# Antibody mutations at the surface of a GNAT family acetyltransferase

The target is a GNAT family N-acetyltransferase. Its site spans strands and loops, with a run of arginines, an acidic turn and several nonpolar side chains. All structures and binding outcomes here are predicted by computation, not measured.

Target sequence: MSEIKPVSLLERRRFALEDDGMIIGAAHFRDFEGATGIERIFFHTTVDEEYGGQGLASTMVKFALENTIASGAKIVAVCPYVKNYVAKHREYDQHLVQPTKAHLDILPRD

Starting antibody Fv: VH: EVQLVESGGGLVQPGGSLRLSCAASGFKEPPKVMTWVRQAPGKGLEWVSVIYARDRTFYADSVKGRFTISRHNSKNTLFLQMNSLRAEDTAVYYCARELLGGELDVWGQGTTVTVSS VL: DIQMTQSPSSLSASVGDRVTITCRASQSIYDELNWYQQKPGKAPKLLIFAADKLETGAPSRFSGSGSGTDFTLTISSLQPEDFATYYCQQGASFHILTFGQGTKLEIK

Predicted structure:
């Protein structure tokens, strides 16, 4: 039986979904050094379309945000999925920082 | 201590078949993701195939339908069955362990396949 | 499919030189870019992962930079053992790996 689980790949600047060694989704981030500490910018979220419709993206994002908070970092929601997620899950409000030009300037170009 | 060793290369005629092996040793647990990469003489590296847990497999278009990646039940031996070989399959074949980020951190020494009349 | 293009295809340099090699992806791969060194007759060896992380055991004179589509491998002061071929490789596609064509670094 397949067991899909979220994992931290912090040296690789992402959280991911793993299906027994196979990466099937990722939430990419970049850390910004703000005035009061690290602000983690979530800028791209993807899940392999063959795995769509299972609530996996929300499972991964929940894992990512909880790990980010536990590390003492703030959340900057740039990608549409994470923006929508934190808008619906207001328990994260005290951990949010609004995106700025400085945040956007350090993200990989598309 | 960790080691991958390929074997089974040799000279084969076009249209022939060959089976490569890759023995893994020194790993705490069998590698979850194993990959074949080849290199034609004087050319660059070319990804060939990958195998994941539960024997999910993927192939480069250039070998799809002709090559089959598999592994022993213990997962300590990786295989590449090569059928309908062509001259352009001539290469050194490496097995490697793939980490979750897609990097190949452990490589074997390679085994040479020559497809020639 | 993501295509990886290295530049230059070859270069000559002297011991002590600062050397840069570039790799360009056909679409954004964020920071999912790895660098390998291959000496003649040997298997490739991982040098850099995640664009800028030095693999354990790799010399500190090697560094990686870049993100998105444009990446650079830098050797700060070339040593005799650094004459080799260097490959970039993307890991952003699910289950597909793609290598650049390689950059051969030769003694001038």
């Amino acid at each position: 039986m397949s067991e899909i689980k979220p994992v931290s790949l912090l040296e690789r600047r992402r959280f991911a979904l793993e299906d027994d060694g196979m990466i099937i989704g990722a939430a990419h981030f970049r850390d910004f050094e703000g005035a009061t500490g690290i602000e983690r910018i979530f800028f791209h979220t993807t899940v392999d379309e063959e795995y769509g419709g299972q609530g996996l993206a929300s499972t991964m994002v929940k894992f990512a945000l909880e790990n980010t908070i536990a590390s003492g970092a703030k959340i900057v929601a740039v990608c549409p999925y994470v923006k929508n997620y934190v808008a619906k899950h207001r328990e994260y409000d005290q951990h949010l920082v609004q995106p700025t030009k400085a945040h956007l300037d350090i993200l990989p170009r598309d | 201590e960790v080691q991958l060793v390929e074997s089974g290369g040799g000279l084969v005629q076009p249209g022939g078949s060959l089976r490569l092996s890759c023995a893994a040793s020194g790993f705490k647990e069998p590698p979850k993701v194993m990959t074949w990469v080849r290199q034609a003489p004087g050319k660059g590296l070319e990804w060939v195939s990958v195998i994941y847990a539960r024997d999910r497999t993927f192939y480069a278009d250039s070998v799809k339908g002709r090559f089959t990646i598999s592994r022993h039940n213990s997962k300590n031996t990786l295989f590449l069955q090569m059928n309908s070989l062509r001259a352009e399959d001539t290469a050194v074949y490496y097995c490697a362990r793939e980490l979750l980020g897609g990097e190949l951190d452990v490589w074997g020494q390679g085994t040479t396949v020559t497809v020639s009349s | 499919d993501i295509q990886m293009t290295q530049s230059p295809s070859s270069l000559s340099a002297s011991v002590g030189d600062r050397v840069t090699i570039t790799c360009r992806a056909s679409q954004s791969i964020y920071d999912e870019l790895n660098w390998y060194q291959q000496k003649p007759g040997k298997a490739p060896k991982l040098l850099i992962f995640a664009a800028d992380k030095l693999e354990t055991g790799a010399p500190s004179r090697f560094s990686g930079s870049g993100s998105g589509t444009d990446f650079t491998l830098t050797i700060s002061s070339l040593q005799p053992e650094d004459f080799a071929t260097y490959y970039c490789q993307q890991g952003a596609s699910f289950h597909i790996l793609t290598f650049g064509q390689g950059t051969k670094l030769e003694i001038k």

Antibody residues are marked HC (heavy chain) or LC (light chain), and unmarked residues belong to the target. Numbering is sequential along each chain. Each step is compared with the running best, initially the starting design, and mutations carry forward only where stated.

## Aromatic contacts and their neighbours

Step 1 puts glycine in place of LC Tyr30, which lies against His28, Phe43 and His44 and hydrogen-bonds to His44. The variant is expected to be a much weaker binder. No reliable pose emerges, probably because glycine leaves this aromatic patch uncovered.

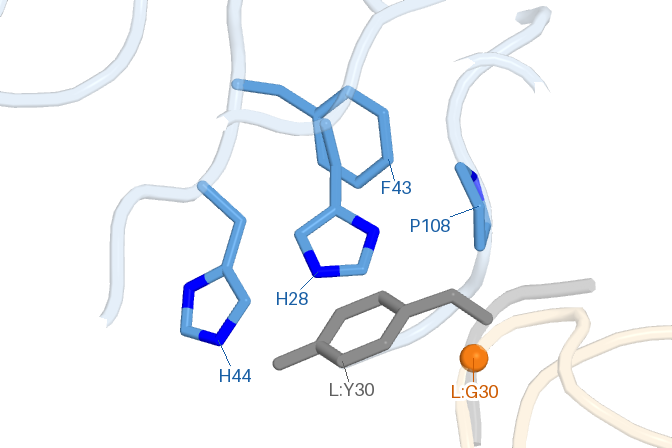
Glycine in place of LC Tyr30 near His28, Phe43 and His44, with the old side chain gray, the new residue orange and the target blue. Here and below, any dashes link polar atoms that lie close in one sampled model; the text counts only contacts that most of the models share.

Step 2 combines asparagine in place of HC Tyr52, which covers Gly21 and Met22, with glutamine in place of HC Arg54, which contacts Ser2 and forms salt bridges with Asp19 and Asp20. The pair comes out behind in the prediction. The asparagine hydrogen-bonds to Asp19 and the glutamine touches Ser2 and Asp20, perhaps too little to offset the lost ring and salt bridges.

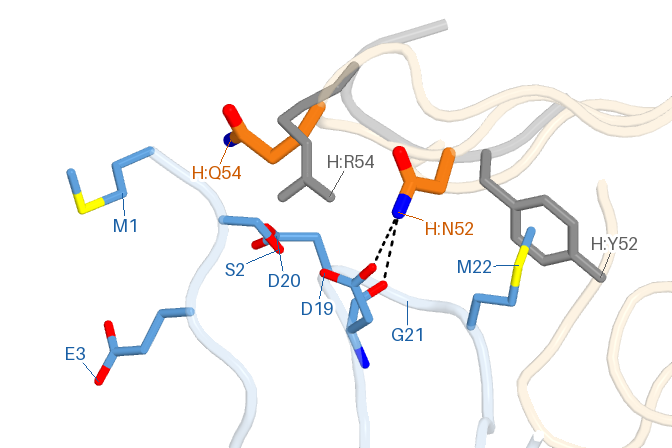
Asparagine in place of HC Tyr52 and glutamine in place of HC Arg54, near Asp19, Asp20 and Met22.

Step 3 places valine at both HC Gly101, which grazes Arg12 and Arg14, and framework LC Phe49, which rests on Glu11 and Arg12. Together they are predicted to be very damaging. The model finds no dependable pose, and either crowding or lost aromatic contact could be responsible.

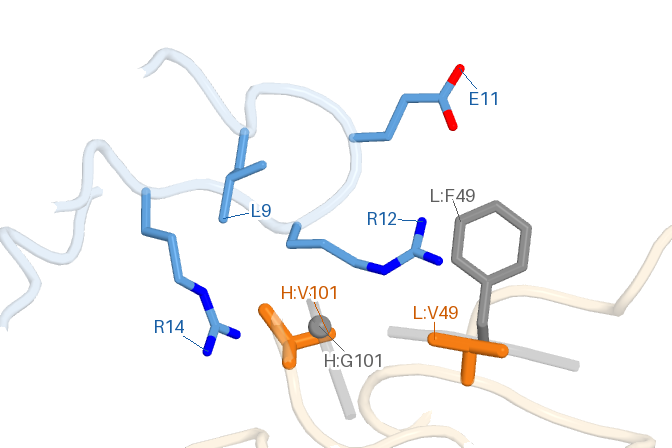
Valines in place of HC Gly101 and LC Phe49, near Glu11, Arg12 and Arg14.

Step 4 tests tyrosine in place of LC Lys53, whose positive charge sits near Arg13. This falls far behind in the prediction. The ring touches Glu11, while two distant HC contacts lapse. Removing a like charge would ordinarily help, so the contacts offer no clear explanation.

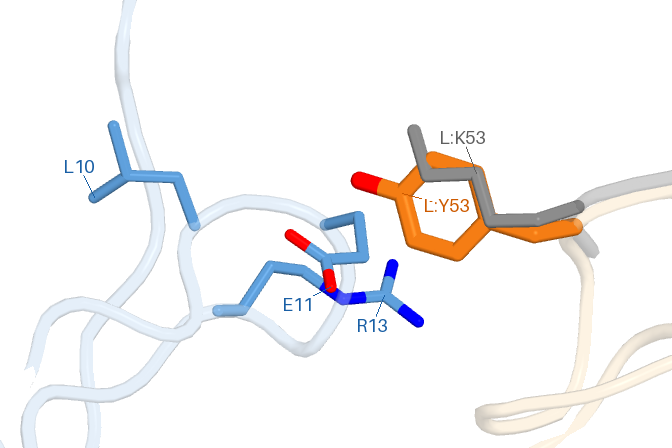
Tyrosine in place of LC Lys53, near Glu11 and Arg13.

## Charge pairs across both chains

Step 5 introduces lysine in place of HC Arg54, the partner of Ser2, Asp19 and Asp20, and glycine in place of HC Glu103, which pairs with Arg12. A much weaker binder is expected. Neither new residue holds a steady contact, the pose shifts, and HC Lys32 leaves Glu18. Losing charge pairs at two separate points may unsettle the antibody.

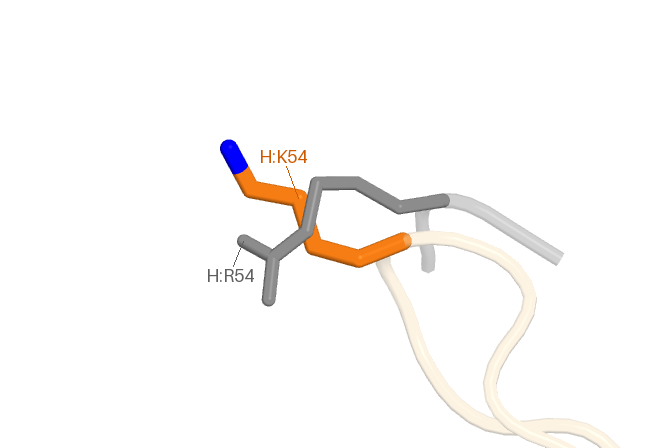
Lysine in place of HC Arg54, with the old binder overlaid on the new pose and no target residue near enough to draw.

Step 6 uses tyrosine in place of HC Glu103, the partner of Arg12. The mutation is predicted to be highly damaging. The ring lies against Arg12 but cannot form a salt bridge. As in step 5, the lost negative charge is a likely cause.

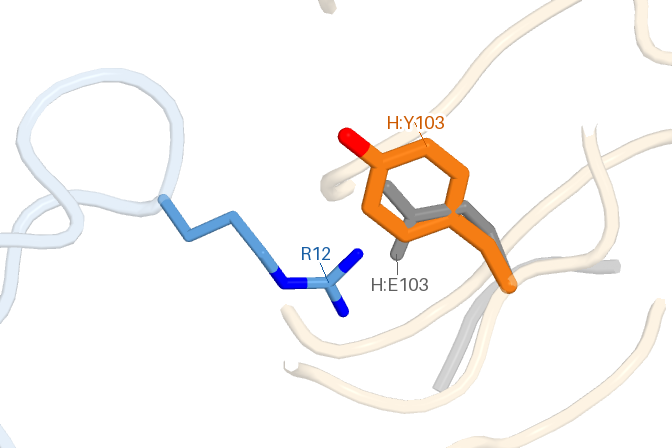
Tyrosine in place of HC Glu103, beside Arg12.

Step 7 pairs glutamate in place of LC Tyr30, on the aromatic patch, with leucine in place of LC Ala50, which touches Arg12 and makes a backbone hydrogen bond to Arg13. The prediction puts it far behind, without a trustworthy pose. Given step 1, losing the ring may suffice, leaving the leucine's effect unknown.

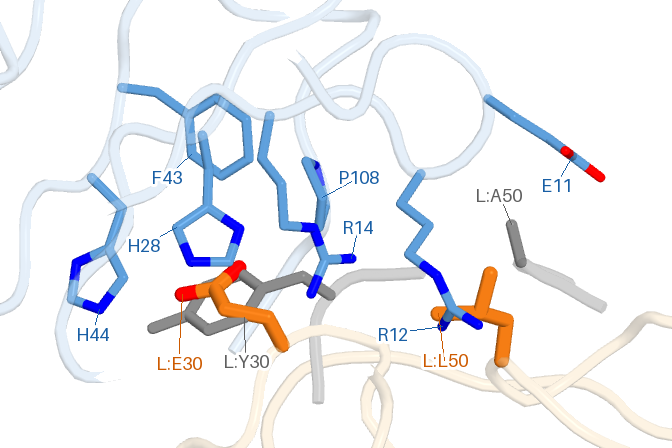
Glutamate in place of LC Tyr30 and leucine in place of LC Ala50, near Arg12, His28, Phe43 and His44.

Step 8 puts glutamate in place of HC Arg56, which pairs with Asp19, touches Met22 and hydrogen-bonds to Tyr51. The variant is expected to bind far more weakly. Its pose is uncertain, plausibly because the acidic turn repels another carboxylate.

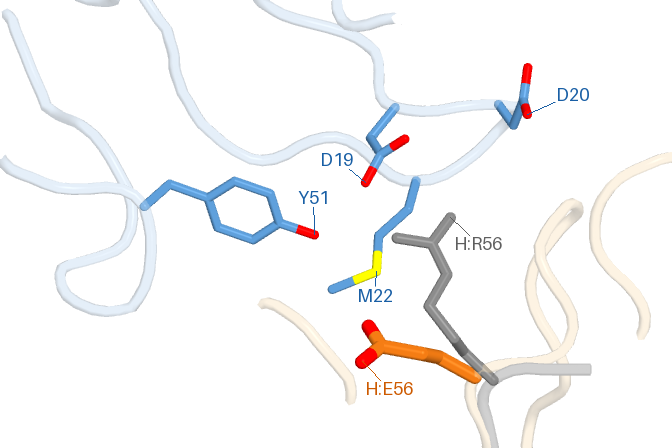
Glutamate in place of HC Arg56, overlaid on the earlier pose near Asp19, Asp20, Met22 and Tyr51.

Step 9 tries leucine in place of HC Lys32, which pairs with Glu18 and touches Gly21. It comes out behind in the prediction. Leucine keeps the Gly21 contact, pointing to the missing salt bridge as the cost.

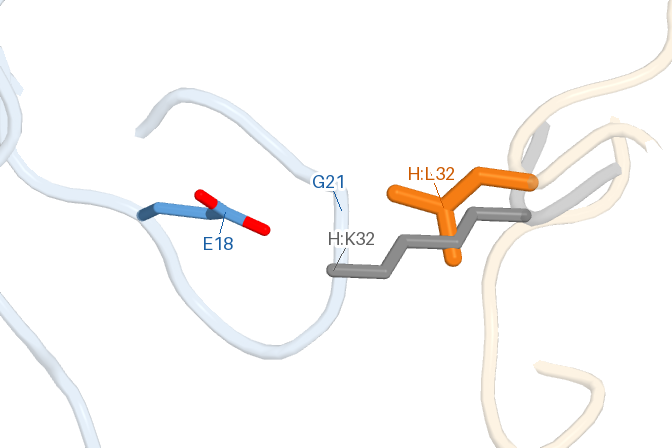
Leucine in place of HC Lys32, near Glu18 and Gly21.

Step 10 sets glutamate in place of LC Asp52, a salt-bridge partner of Arg13. This is predicted to be severely damaging. The bridge survives and little else changes, so the contacts do not explain why one extra methylene costs so much.

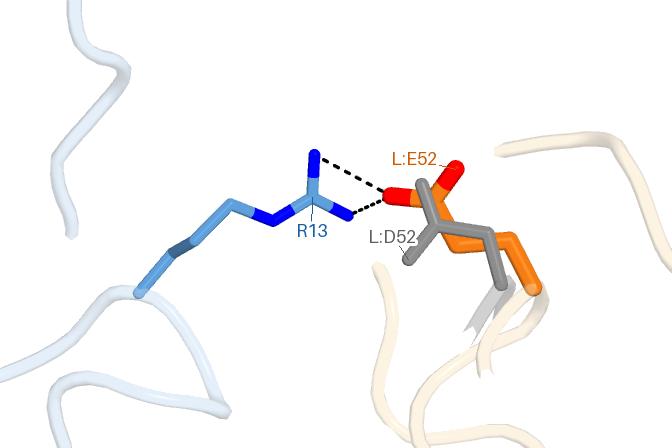
Glutamate in place of LC Asp52, beside Arg13.

Step 11 combines tyrosine in place of HC Leu100, nestled against Leu9, Glu18, Gly21 and Ile23, with serine in place of LC Asp31, which pairs with Arg13 and Arg14. The result is expected to be a much weaker binder. The tyrosine keeps the packing and adds hydrogen bonds to Arg14 and Glu18, while the serine bonds to Arg30. The lost salt bridges may outweigh these gains, although neither mutation is tested alone.

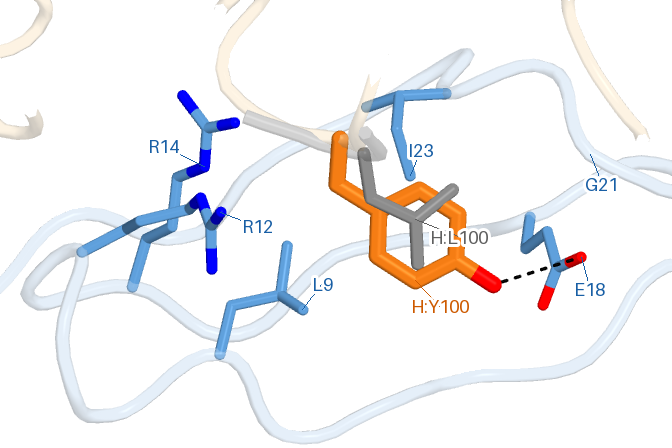
Tyrosine in place of HC Leu100, near Leu9, Arg14, Glu18 and Ile23.

## CDR-H2 and the surrounding loops

Step 12 introduces lysine in place of HC Arg56, which contacts Asp19, Met22 and Tyr51, and alanine in place of LC Gly91, which has no steady target contact. The pair comes out far ahead in the prediction and becomes the running best. The lysine keeps only the Met22 contact and the alanine gains none, so contacts do not explain the gain. Alanine might stiffen CDR-L3, but neither mutation can be credited alone.

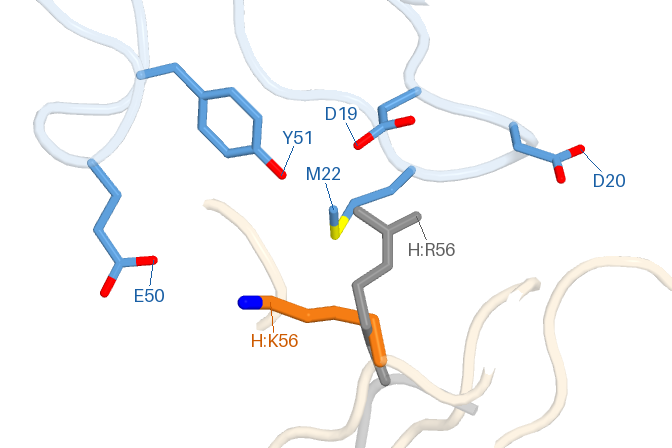
Lysine in place of HC Arg56, near Asp19, Met22 and Tyr51.

Step 13 tests methionine in place of HC Tyr52, over Gly21 and Met22, with leucine in place of LC Glu32, which pairs with Arg14 and hydrogen-bonds to His28. The combination is predicted to be very damaging. The methionine touches only Met22, the leucine meets Arg14 and His28 without polar bonds, and HC Lys32 loses Glu18. As in step 2, removing the ring may contribute.

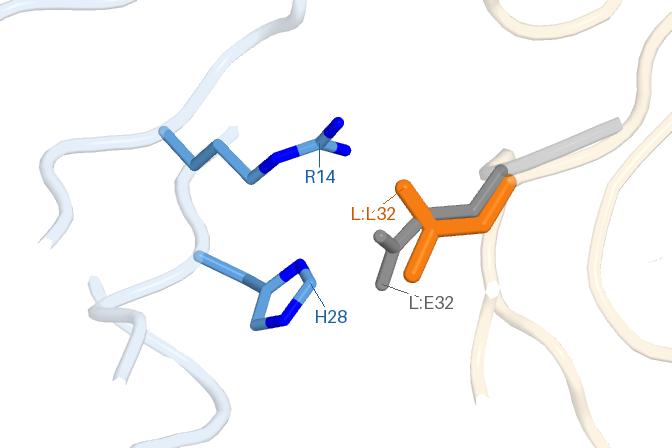
Leucine in place of LC Glu32, near Arg14 and His28.

Step 14 puts isoleucine in place of HC Arg54, which now contacts Met1 and Ser2 and pairs with Asp20. The variant is expected to be a stronger binder and becomes the running best. Isoleucine fits against Asp19, Asp20 and Met22, while HC Lys32 takes over the Asp20 salt bridge. Compact nonpolar packing may suit this spot better than a long polar side chain.

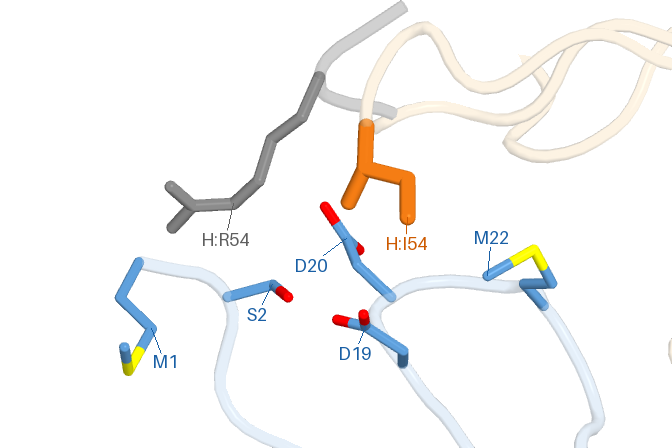
Isoleucine in place of HC Arg54, near Asp19, Asp20 and Met22.

Step 15 tries glycine in place of HC Ala53, which only brushes Asp20. The prediction places it behind. Glycine also brushes Asp20, but HC Ile54 loses Asp19 and Met22, and HC Lys32 loses Asp20, suggesting a looser loop.

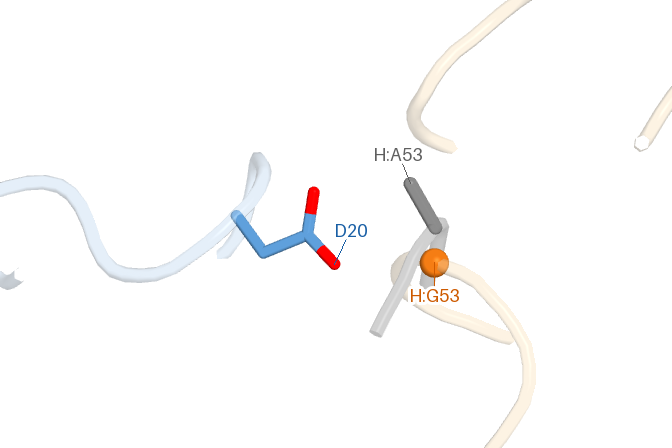
Glycine in place of HC Ala53, beside Asp20.

Step 16 pairs lysine in place of HC Phe58, which rests on Met22, with alanine in place of LC Glu32, the partner of Arg14 and His28. The pair is predicted to be tolerated, with essentially no change, and is not kept. Both new residues make only marginal contact, while HC Lys56 gains a salt bridge to Asp19. Neither original side chain appears essential, which casts further suspicion on the tyrosine's loss in step 13.

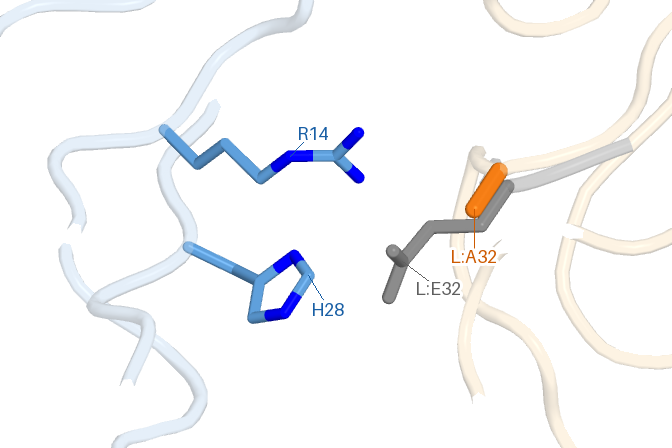
Alanine in place of LC Glu32, near Arg14 and His28.

Step 17 combines glycine in place of HC Ala53, at the edge of Asp20, with arginine in place of HC Ile54, which lies against Asp19, Asp20 and Met22. A weaker binder is expected. Both residues merely skim Asp20, and HC Lys32 again loses its bridge there. Glycine alone is already unfavorable, so the arginine's share is unclear.

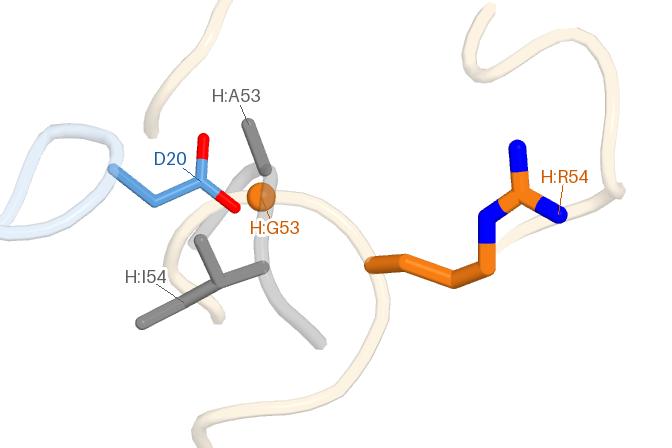
Glycine in place of HC Ala53 and arginine in place of HC Ile54 near Asp20, with the old binder overlaid on the new pose.

Step 18 uses leucine in place of HC Val33, which sits against Gly21. It comes out far behind in the prediction. Leucine still touches Gly21, but HC Lys32 loses Asp20 and HC Ile54 loses Asp19 and Met22. The extra bulk may push the turn away.

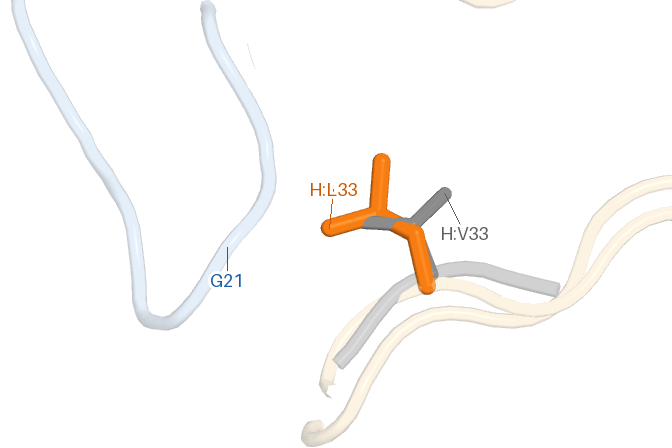
Leucine in place of HC Val33, beside Gly21.

## What the target wants

The best design overall comes from step 14 and carries HC Ile54, HC Lys56 and LC Ala91. It has a confidently modelled interface and is expected to be a much stronger binder than the start.

Final Fv: VH: EVQLVESGGGLVQPGGSLRLSCAASGFKEPPKVMTWVRQAPGKGLEWVSVIYAIDKTFYADSVKGRFTISRHNSKNTLFLQMNSLRAEDTAVYYCARELLGGELDVWGQGTTVTVSS VL: DIQMTQSPSSLSASVGDRVTITCRASQSIYDELNWYQQKPGKAPKLLIFAADKLETGAPSRFSGSGSGTDFTLTISSLQPEDFATYYCQQAASFHILTFGQGTKLEIK

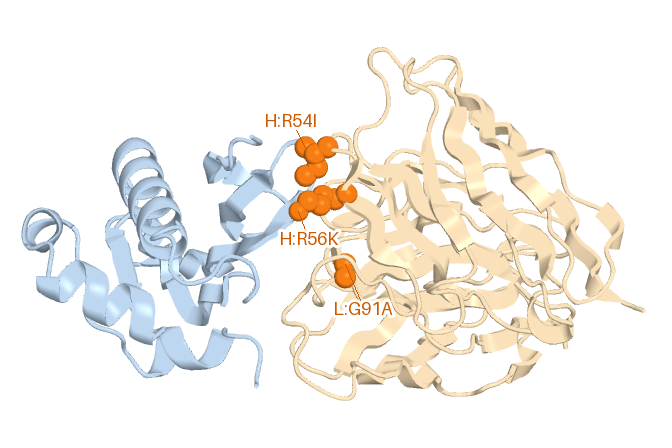
The final complex, with the target pale blue, the binder pale orange and side chains that differ from the start as orange spheres.

The predictions favor an aromatic ring at LC Tyr30 against His28, Phe43 and His44. Along the arginine run, they favor carboxylates: HC Glu103 for Arg12, the short LC Asp52 for Arg13, and probably LC Asp31. At the turn from Glu18 to Met22, they favor a positive charge at HC Lys32 and close packing from HC Val33, HC Ala53, HC Ile54 and probably HC Tyr52. HC Lys56 and LC Ala91 are supported as a pair, whereas HC Phe58 and LC Glu32 appear replaceable together.

The predictions argue against an acid in place of HC Lys56, glycine in place of HC Ala53, extra bulk at HC Val33, and tyrosine in place of LC Lys53 or HC Glu103.